# Designing a nanobody against a YlxR family protein

The target is a YlxR family protein from Actinomycetota: MSPERTCIGCRSTRHPDELLRVALIDRSLTIGAKAGGRGAWICPTEQCINSAEKRRALPRALRTEVPREAYEKLREAIISETVFSSDRSFVKR

The starting nanobody, numbered sequentially rather than by an antibody scheme: QVQLQESGGGLVQAGGSLRLSCAASGSTVSSNYVTWYRQAPGKQREWVATMYNENVKRYASSVEGRFTLSRDNAKNTVYLQMNSLKPEDTAVYYCNLNEGPDKYWGQGTQVTVSS

Modelled complex:
């Protein structure tokens, strides 16, 4: 099996293609980038996003503040599925 | 205790179709992630597709456009519709259910695609 990654929401391990990568690249929070910057992996579900937000898992993993707008953008992205088709920067610092 | 039962495998000619079923008990498919993996003889197990919910489904590039996930909540079952089958799709197909950090596996169903 390809190298697995751990979801910061539910702590399950799974194939990277099953997960959403959120990364800090050039001072921007980016969804969907396969590499680059400091990144974290999360299941593309509201439940895992909610858990990560409550536990402040993204700020800790990315070593940057993550505003509420970023979590709202993550939730929007999983509904529209646009983040799975291309890299997208959605919050600048 | 969570149990998963795969079914629907078999022998089919290239270009044909099969529908695999993953029936769950002890947990619900509508509240958890259900994933299909496959393993061919002598190869590593590979990810095929994941159903996170009715609106979010992901497929490996090798099967995208040919395989489709669906589910029947009343039967607590997830389906994998496999169309345009190729010999390289030959493998044992396993379903997997994730309840948070806990993974549950079925015993697998054999799919054989002849040329």

Every structure and binding outcome here comes from prediction, and none has been measured.

## 1. R58G, N98F and G100R

Problem: How does the starting nanobody, our first template, respond to R58G in CDR2 with N98F and G100R in CDR3?

Solution: The variant is predicted to bind worse and has no reliable pose. Glycine cannot reproduce R58's packing against target F84, while N98 and G100 only graze the target. No single mutation can be blamed.

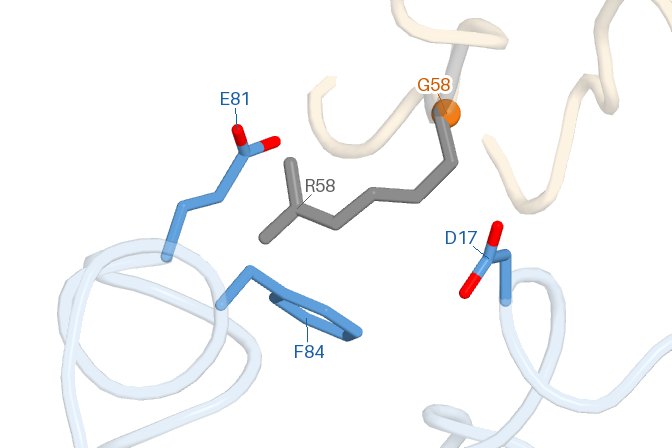
R58G overlaid on the template's pose near target D17, E81 and F84, with the old side chain gray, the new orange and target residues blue. Here and below, any dashes link polar atoms that lie close in one sampled model; the text counts only contacts that most of the models share.

## 2. N98L

Problem: What does N98L do alone?

Solution: It is predicted to diminish binding. Asparagine lightly touches target R14, whereas leucine leaves the pose uncertain. A hydrophobic group may suit this polar spot poorly.

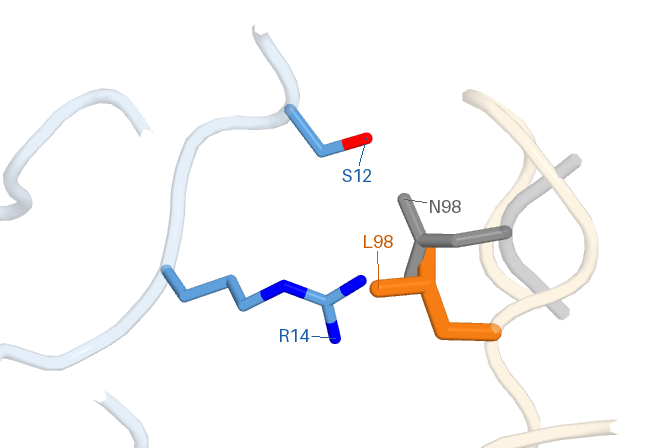
N98L beside target S12 and R14.

## 3. T35N

Problem: How does T35N in CDR1 fare?

Solution: It is predicted to boost binding greatly and becomes the template. Asparagine keeps the hydrogen bond to target E18 and adds packing against it, perhaps through its longer reach. The pose shifts: binder R58 meets target P44 and binder E64 meets target V83, while binder W47 and T50 release E18.

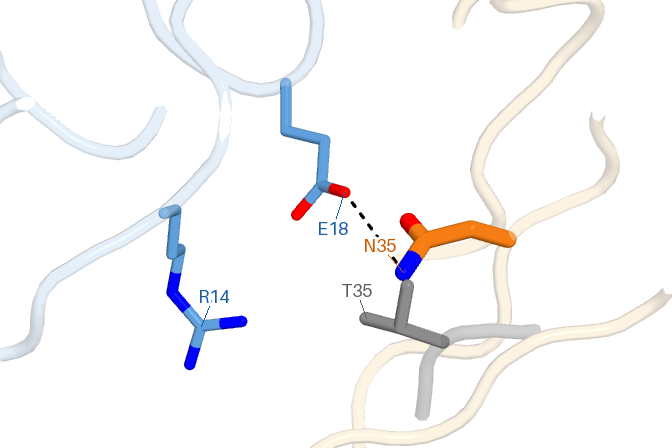
T35N with target R14 and E18.

## 4. Y52F

Problem: What follows when Y52F removes a hydroxyl from CDR2?

Solution: Predicted binding is far worse. Y52 hydrogen-bonds to the backbone of target E18 and rests against E18, P44 and T45. Phenylalanine yields no dependable pose, suggesting that this template relies on that bond.

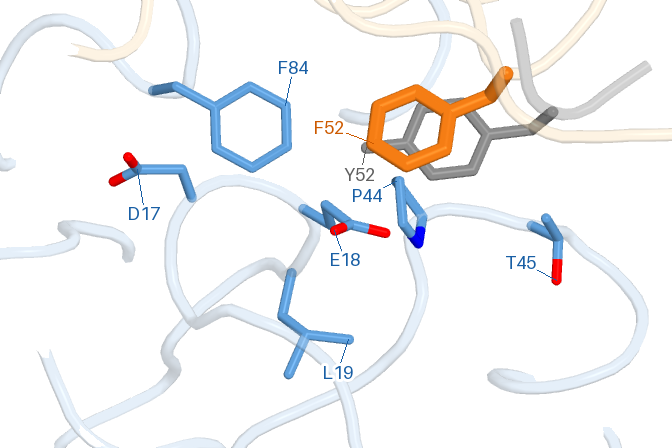
Y52F among target E18, P44 and T45.

## 5. V56W, Y59I and N98D

Problem: What comes of combining V56W and Y59I in CDR2 with N98D?

Solution: The trio is predicted to be very damaging. In the template, V56 packs against target I78, while Y59 and N98 make only glancing contacts. The variant cannot be placed confidently. Tryptophan's bulk or aspartate's charge near target E18 could contribute.

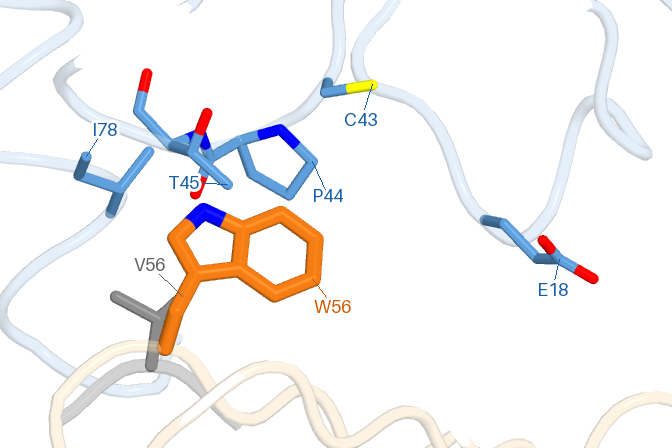
V56W overlaid on the template's pose near target P44, T45 and I78.

## 6. Y52I

Problem: How does a branched aliphatic side chain, Y52I, compare with tyrosine?

Solution: It is predicted to bind far worse. Isoleucine touches target P44 and F84 but gives up the E18 backbone bond and the packing against E18 and T45. Binder Y33 gains contacts in the shifted pose, apparently too little to compensate.

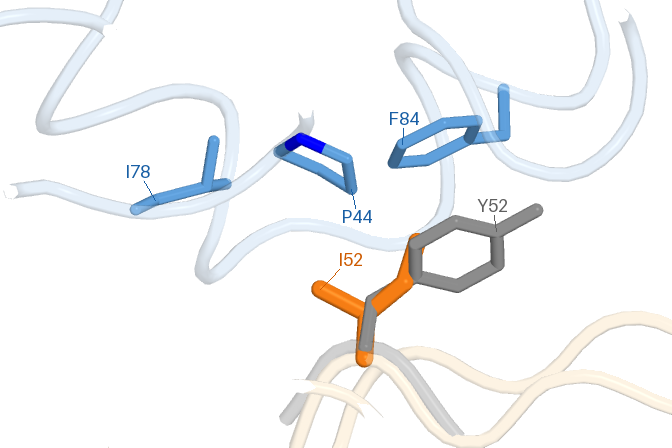
Y52I near target P44, I78 and F84, with the old binder overlaid on the new pose.

## 7. R58Y

Problem: What happens when R58Y trades a charge for a ring?

Solution: Predicted binding falls sharply, and no trustworthy pose emerges. R58 hydrogen-bonds to the backbone of target D17 and lies against P44 and F84, a combination the stiffer tyrosine may be unable to match.

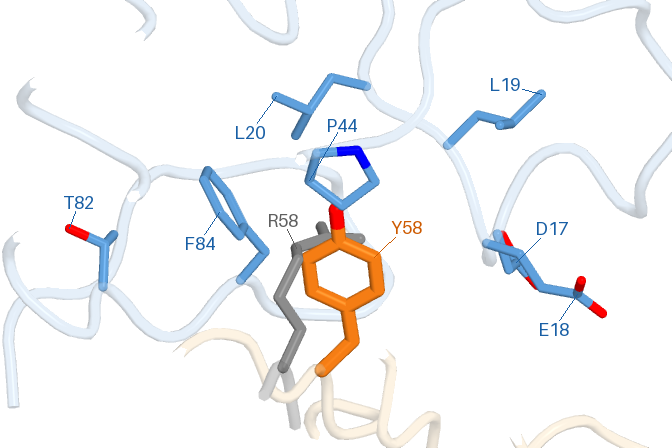
R58Y near target D17, P44 and F84.

## 8. R58W

Problem: And what of the larger ring of R58W?

Solution: This too is predicted to be highly damaging, with the pose unresolved. Tryptophan offers ample surface for target P44 and F84, so arginine's hydrogen-bonding geometry or charge probably matters beyond its bulk.

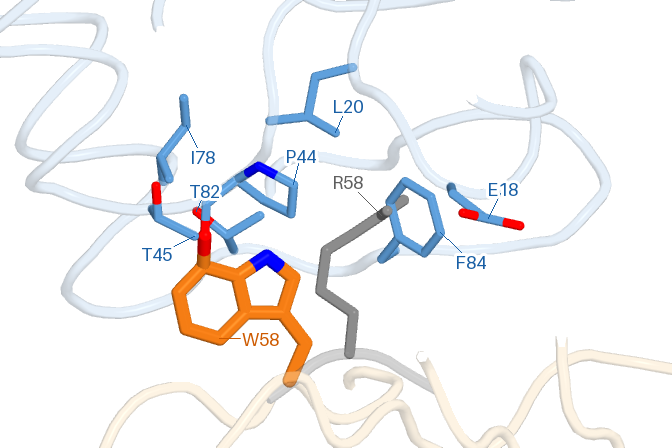
R58W near target E18, P44 and F84.

## 9. N35K

Problem: What is the effect of N35K, which puts a positive charge beside target E18?

Solution: It is predicted to diminish binding severely. Lysine replaces asparagine's hydrogen bond with a salt bridge to E18, but also approaches the positive target R14. That repulsion, and binder Y37's lost bond to E18, may outweigh the gain.

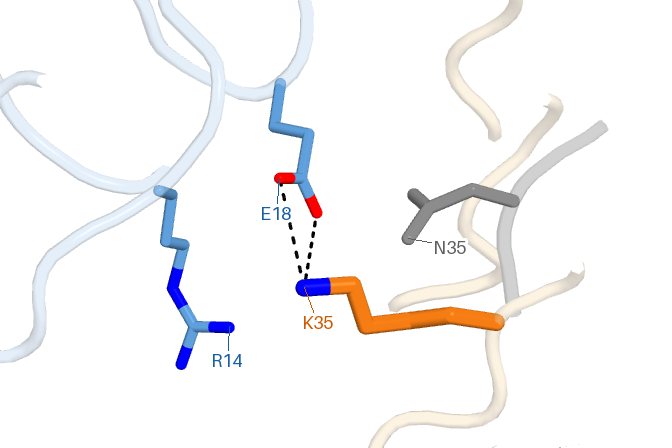
N35K with target R14 and E18.

## 10. Y33H, N35P and Y59F

Problem: How do Y33H and N35P in CDR1 perform alongside Y59F?

Solution: Together they are predicted to bind much worse. Histidine retains target R14 and C43 but loses T45, proline cannot donate a hydrogen bond to target E18, and binder F59 makes no lasting contact. The pose shifts, and the three effects cannot be separated.

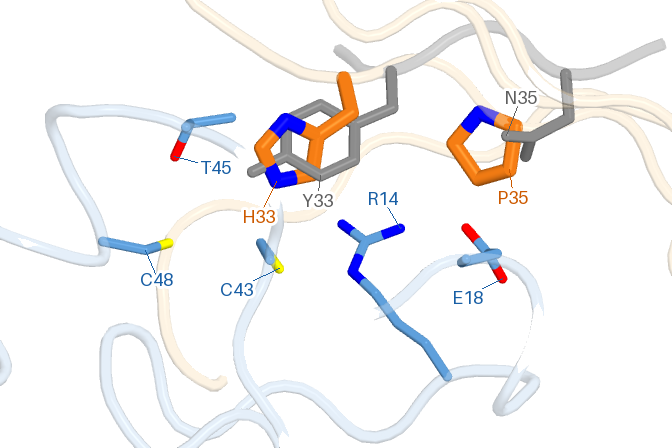
Y33H and N35P near target R14, E18, C43 and T45.

## 11. Y52R, R58Y and Y59W

Problem: What results from reshaping CDR2 with Y52R, R58Y and Y59W?

Solution: The combination is predicted to be severely damaging and gives no credible pose. It replaces the side chains that bond to the target backbone at D17 and E18. R58Y, already harmful alone, may be explanation enough.

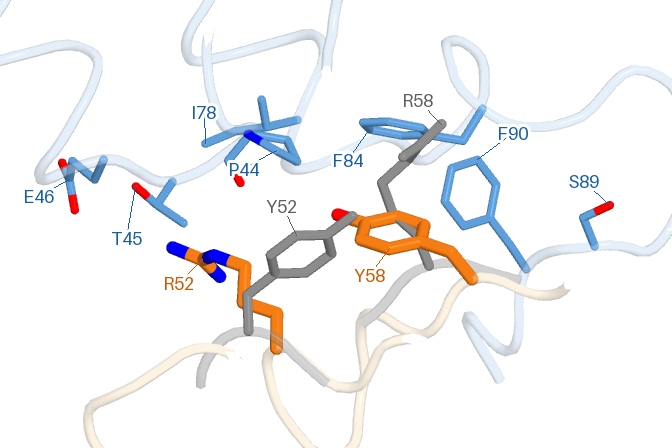
Y52R and R58Y with target P44, T45, I78 and F84.

## 12. R58I

Problem: Where does the more compact R58I leave the design?

Solution: Modelled binding is far weaker, with no settled pose. Isoleucine's side chain cannot make arginine's bond to the target D17 backbone. As with the aromatic replacements, hydrophobic surface seems insufficient.

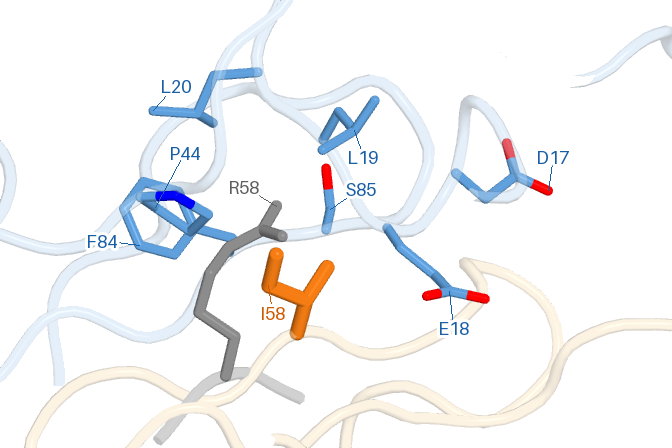
R58I near target D17, P44 and F84.

## 13. N98K

Problem: What does N98K bring to CDR3?

Solution: It is predicted to be advantageous and joins N35 in the template. Asparagine skims target R14 and E18, while lysine skims S12, T13 and R14. These faint contacts do not explain the gain.

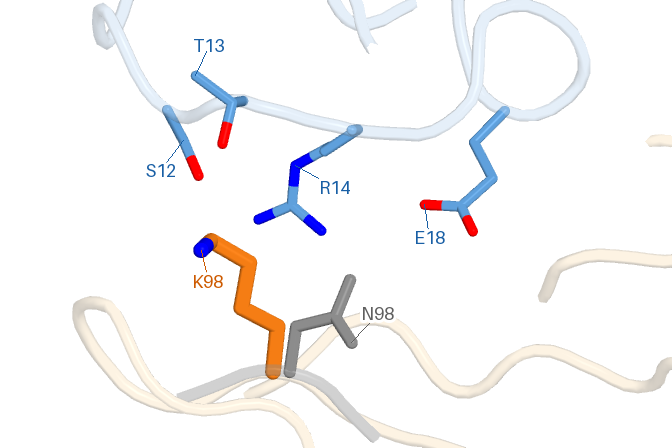
N98K beside target S12, T13, R14 and E18.

## 14. Y52F

Problem: How does Y52F behave now that the template carries K98?

Solution: Again it is predicted to bind far worse, and the pose is uncertain. Tyrosine's bond to the target E18 backbone still appears necessary in this setting.

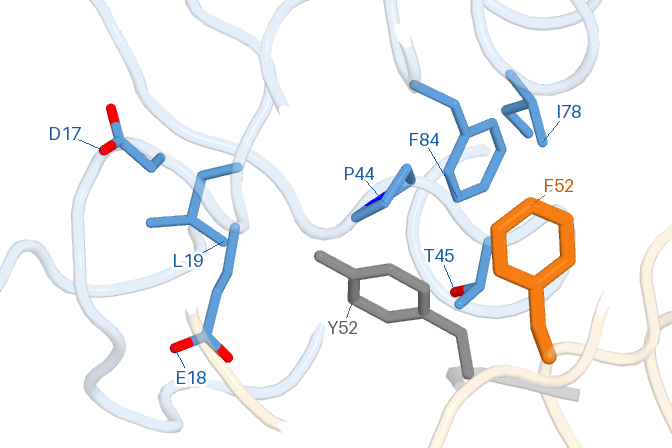
Y52F near target E18, P44, T45 and I78.

## 15. N35T, V56L and K98N

Problem: What if V56L accompanies the reversions N35T and K98N?

Solution: The set is predicted to diminish binding greatly. Leucine packs against target P44, E81 and F84, and binder T35 and N98 bond to target E18 and R14 respectively, but binder R58 leaves P44 as the pose shifts. With two earlier gains undone, leucine need not be responsible.

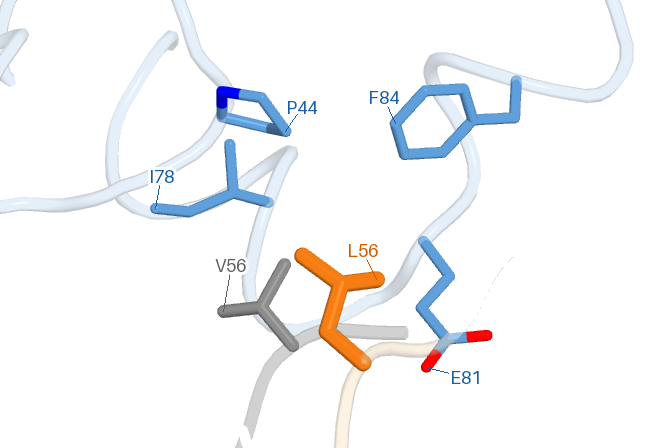
V56L among target P44, I78, E81 and F84.

## 16. N35T, Y52F and N55S

Problem: How do N35T and Y52F fare together with N55S in CDR2?

Solution: This variant is predicted to bind better and becomes the template. In a shifted pose, binder T35 bonds to target R14 instead of E18. F52 lacks the backbone bond but extends its packing to target R14 and C43. Binder Y33 gains a bond to target T45 and contact with C48, while binder Y37 loses its bond to E18.

The rearrangement may be what accommodates phenylalanine. Binder position 55 makes no stable contact before or after, but no mutation can be credited alone.

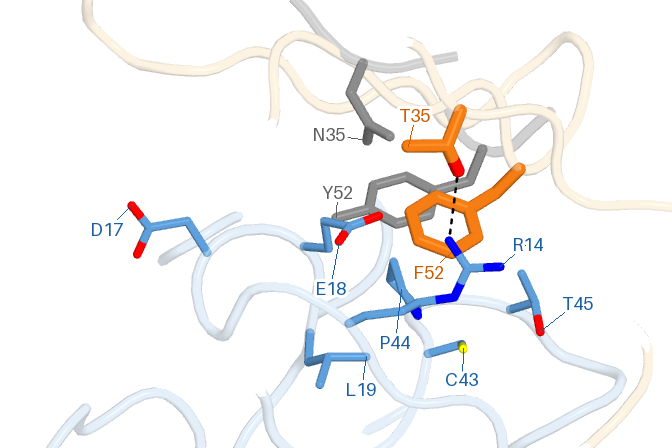
Y52F and N35T with target R14, E18, C43, P44 and T45.

## 17. Y33P

Problem: What happens when Y33P puts proline in CDR1?

Solution: It is predicted to be tolerated, with essentially no change, so the template stays. Y33 packs against target R14, C43, T45 and C48 and bonds to T45, whereas proline merely brushes R14. Binder K98 gains packing against R14, but the contacts do not fully explain the tolerance.

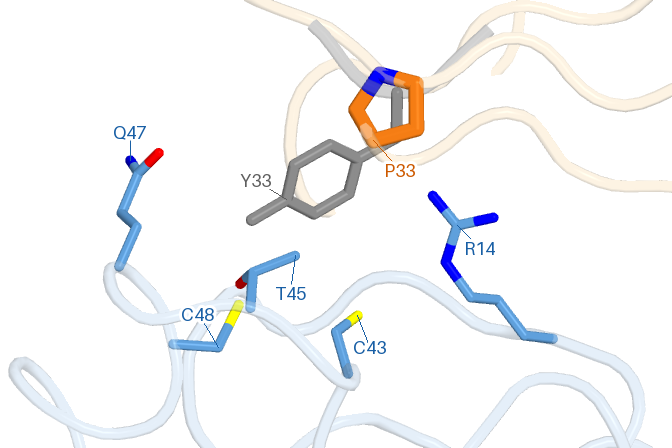
Y33P near target R14, C43, T45 and C48.

## What does this target want from a binder?

The best design is variant 16, which differs from the start by Y52F, N55S and N98K and is predicted to bind far better: QVQLQESGGGLVQAGGSLRLSCAASGSTVSSNYVTWYRQAPGKQREWVATMFNESVKRYASSVEGRFTLSRDNAKNTVYLQMNSLKPEDTAVYYCNLKEGPDKYWGQGTQVTVSS

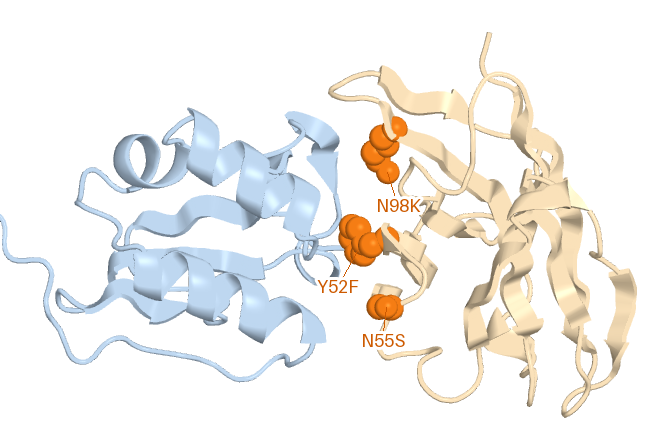
The final complex, with the target pale blue, the binder pale orange and side chains that differ from the start as orange spheres.

The predictions favor arginine at binder position 58, which in the final design bonds to the backbone of target D17 and E18 and forms a salt bridge with E81. They favor an aromatic ring at 52 against target E18, P44 and T45, and a small, neutral polar residue at 35 beside target R14 and E18. These choices appear linked: tyrosine suits N35, while phenylalanine succeeds only alongside T35 and S55.

Lysine is favored at binder position 98, despite lying close to target R14. Binder W47, T50 and K103 also contact the target, the last through a salt bridge to E4, but their alternatives are untested. Binder Y33 looks replaceable for all its contacts.

The predictions disfavor aromatic or aliphatic replacements at 58, isoleucine at 52, lysine at 35 and leucine at 98.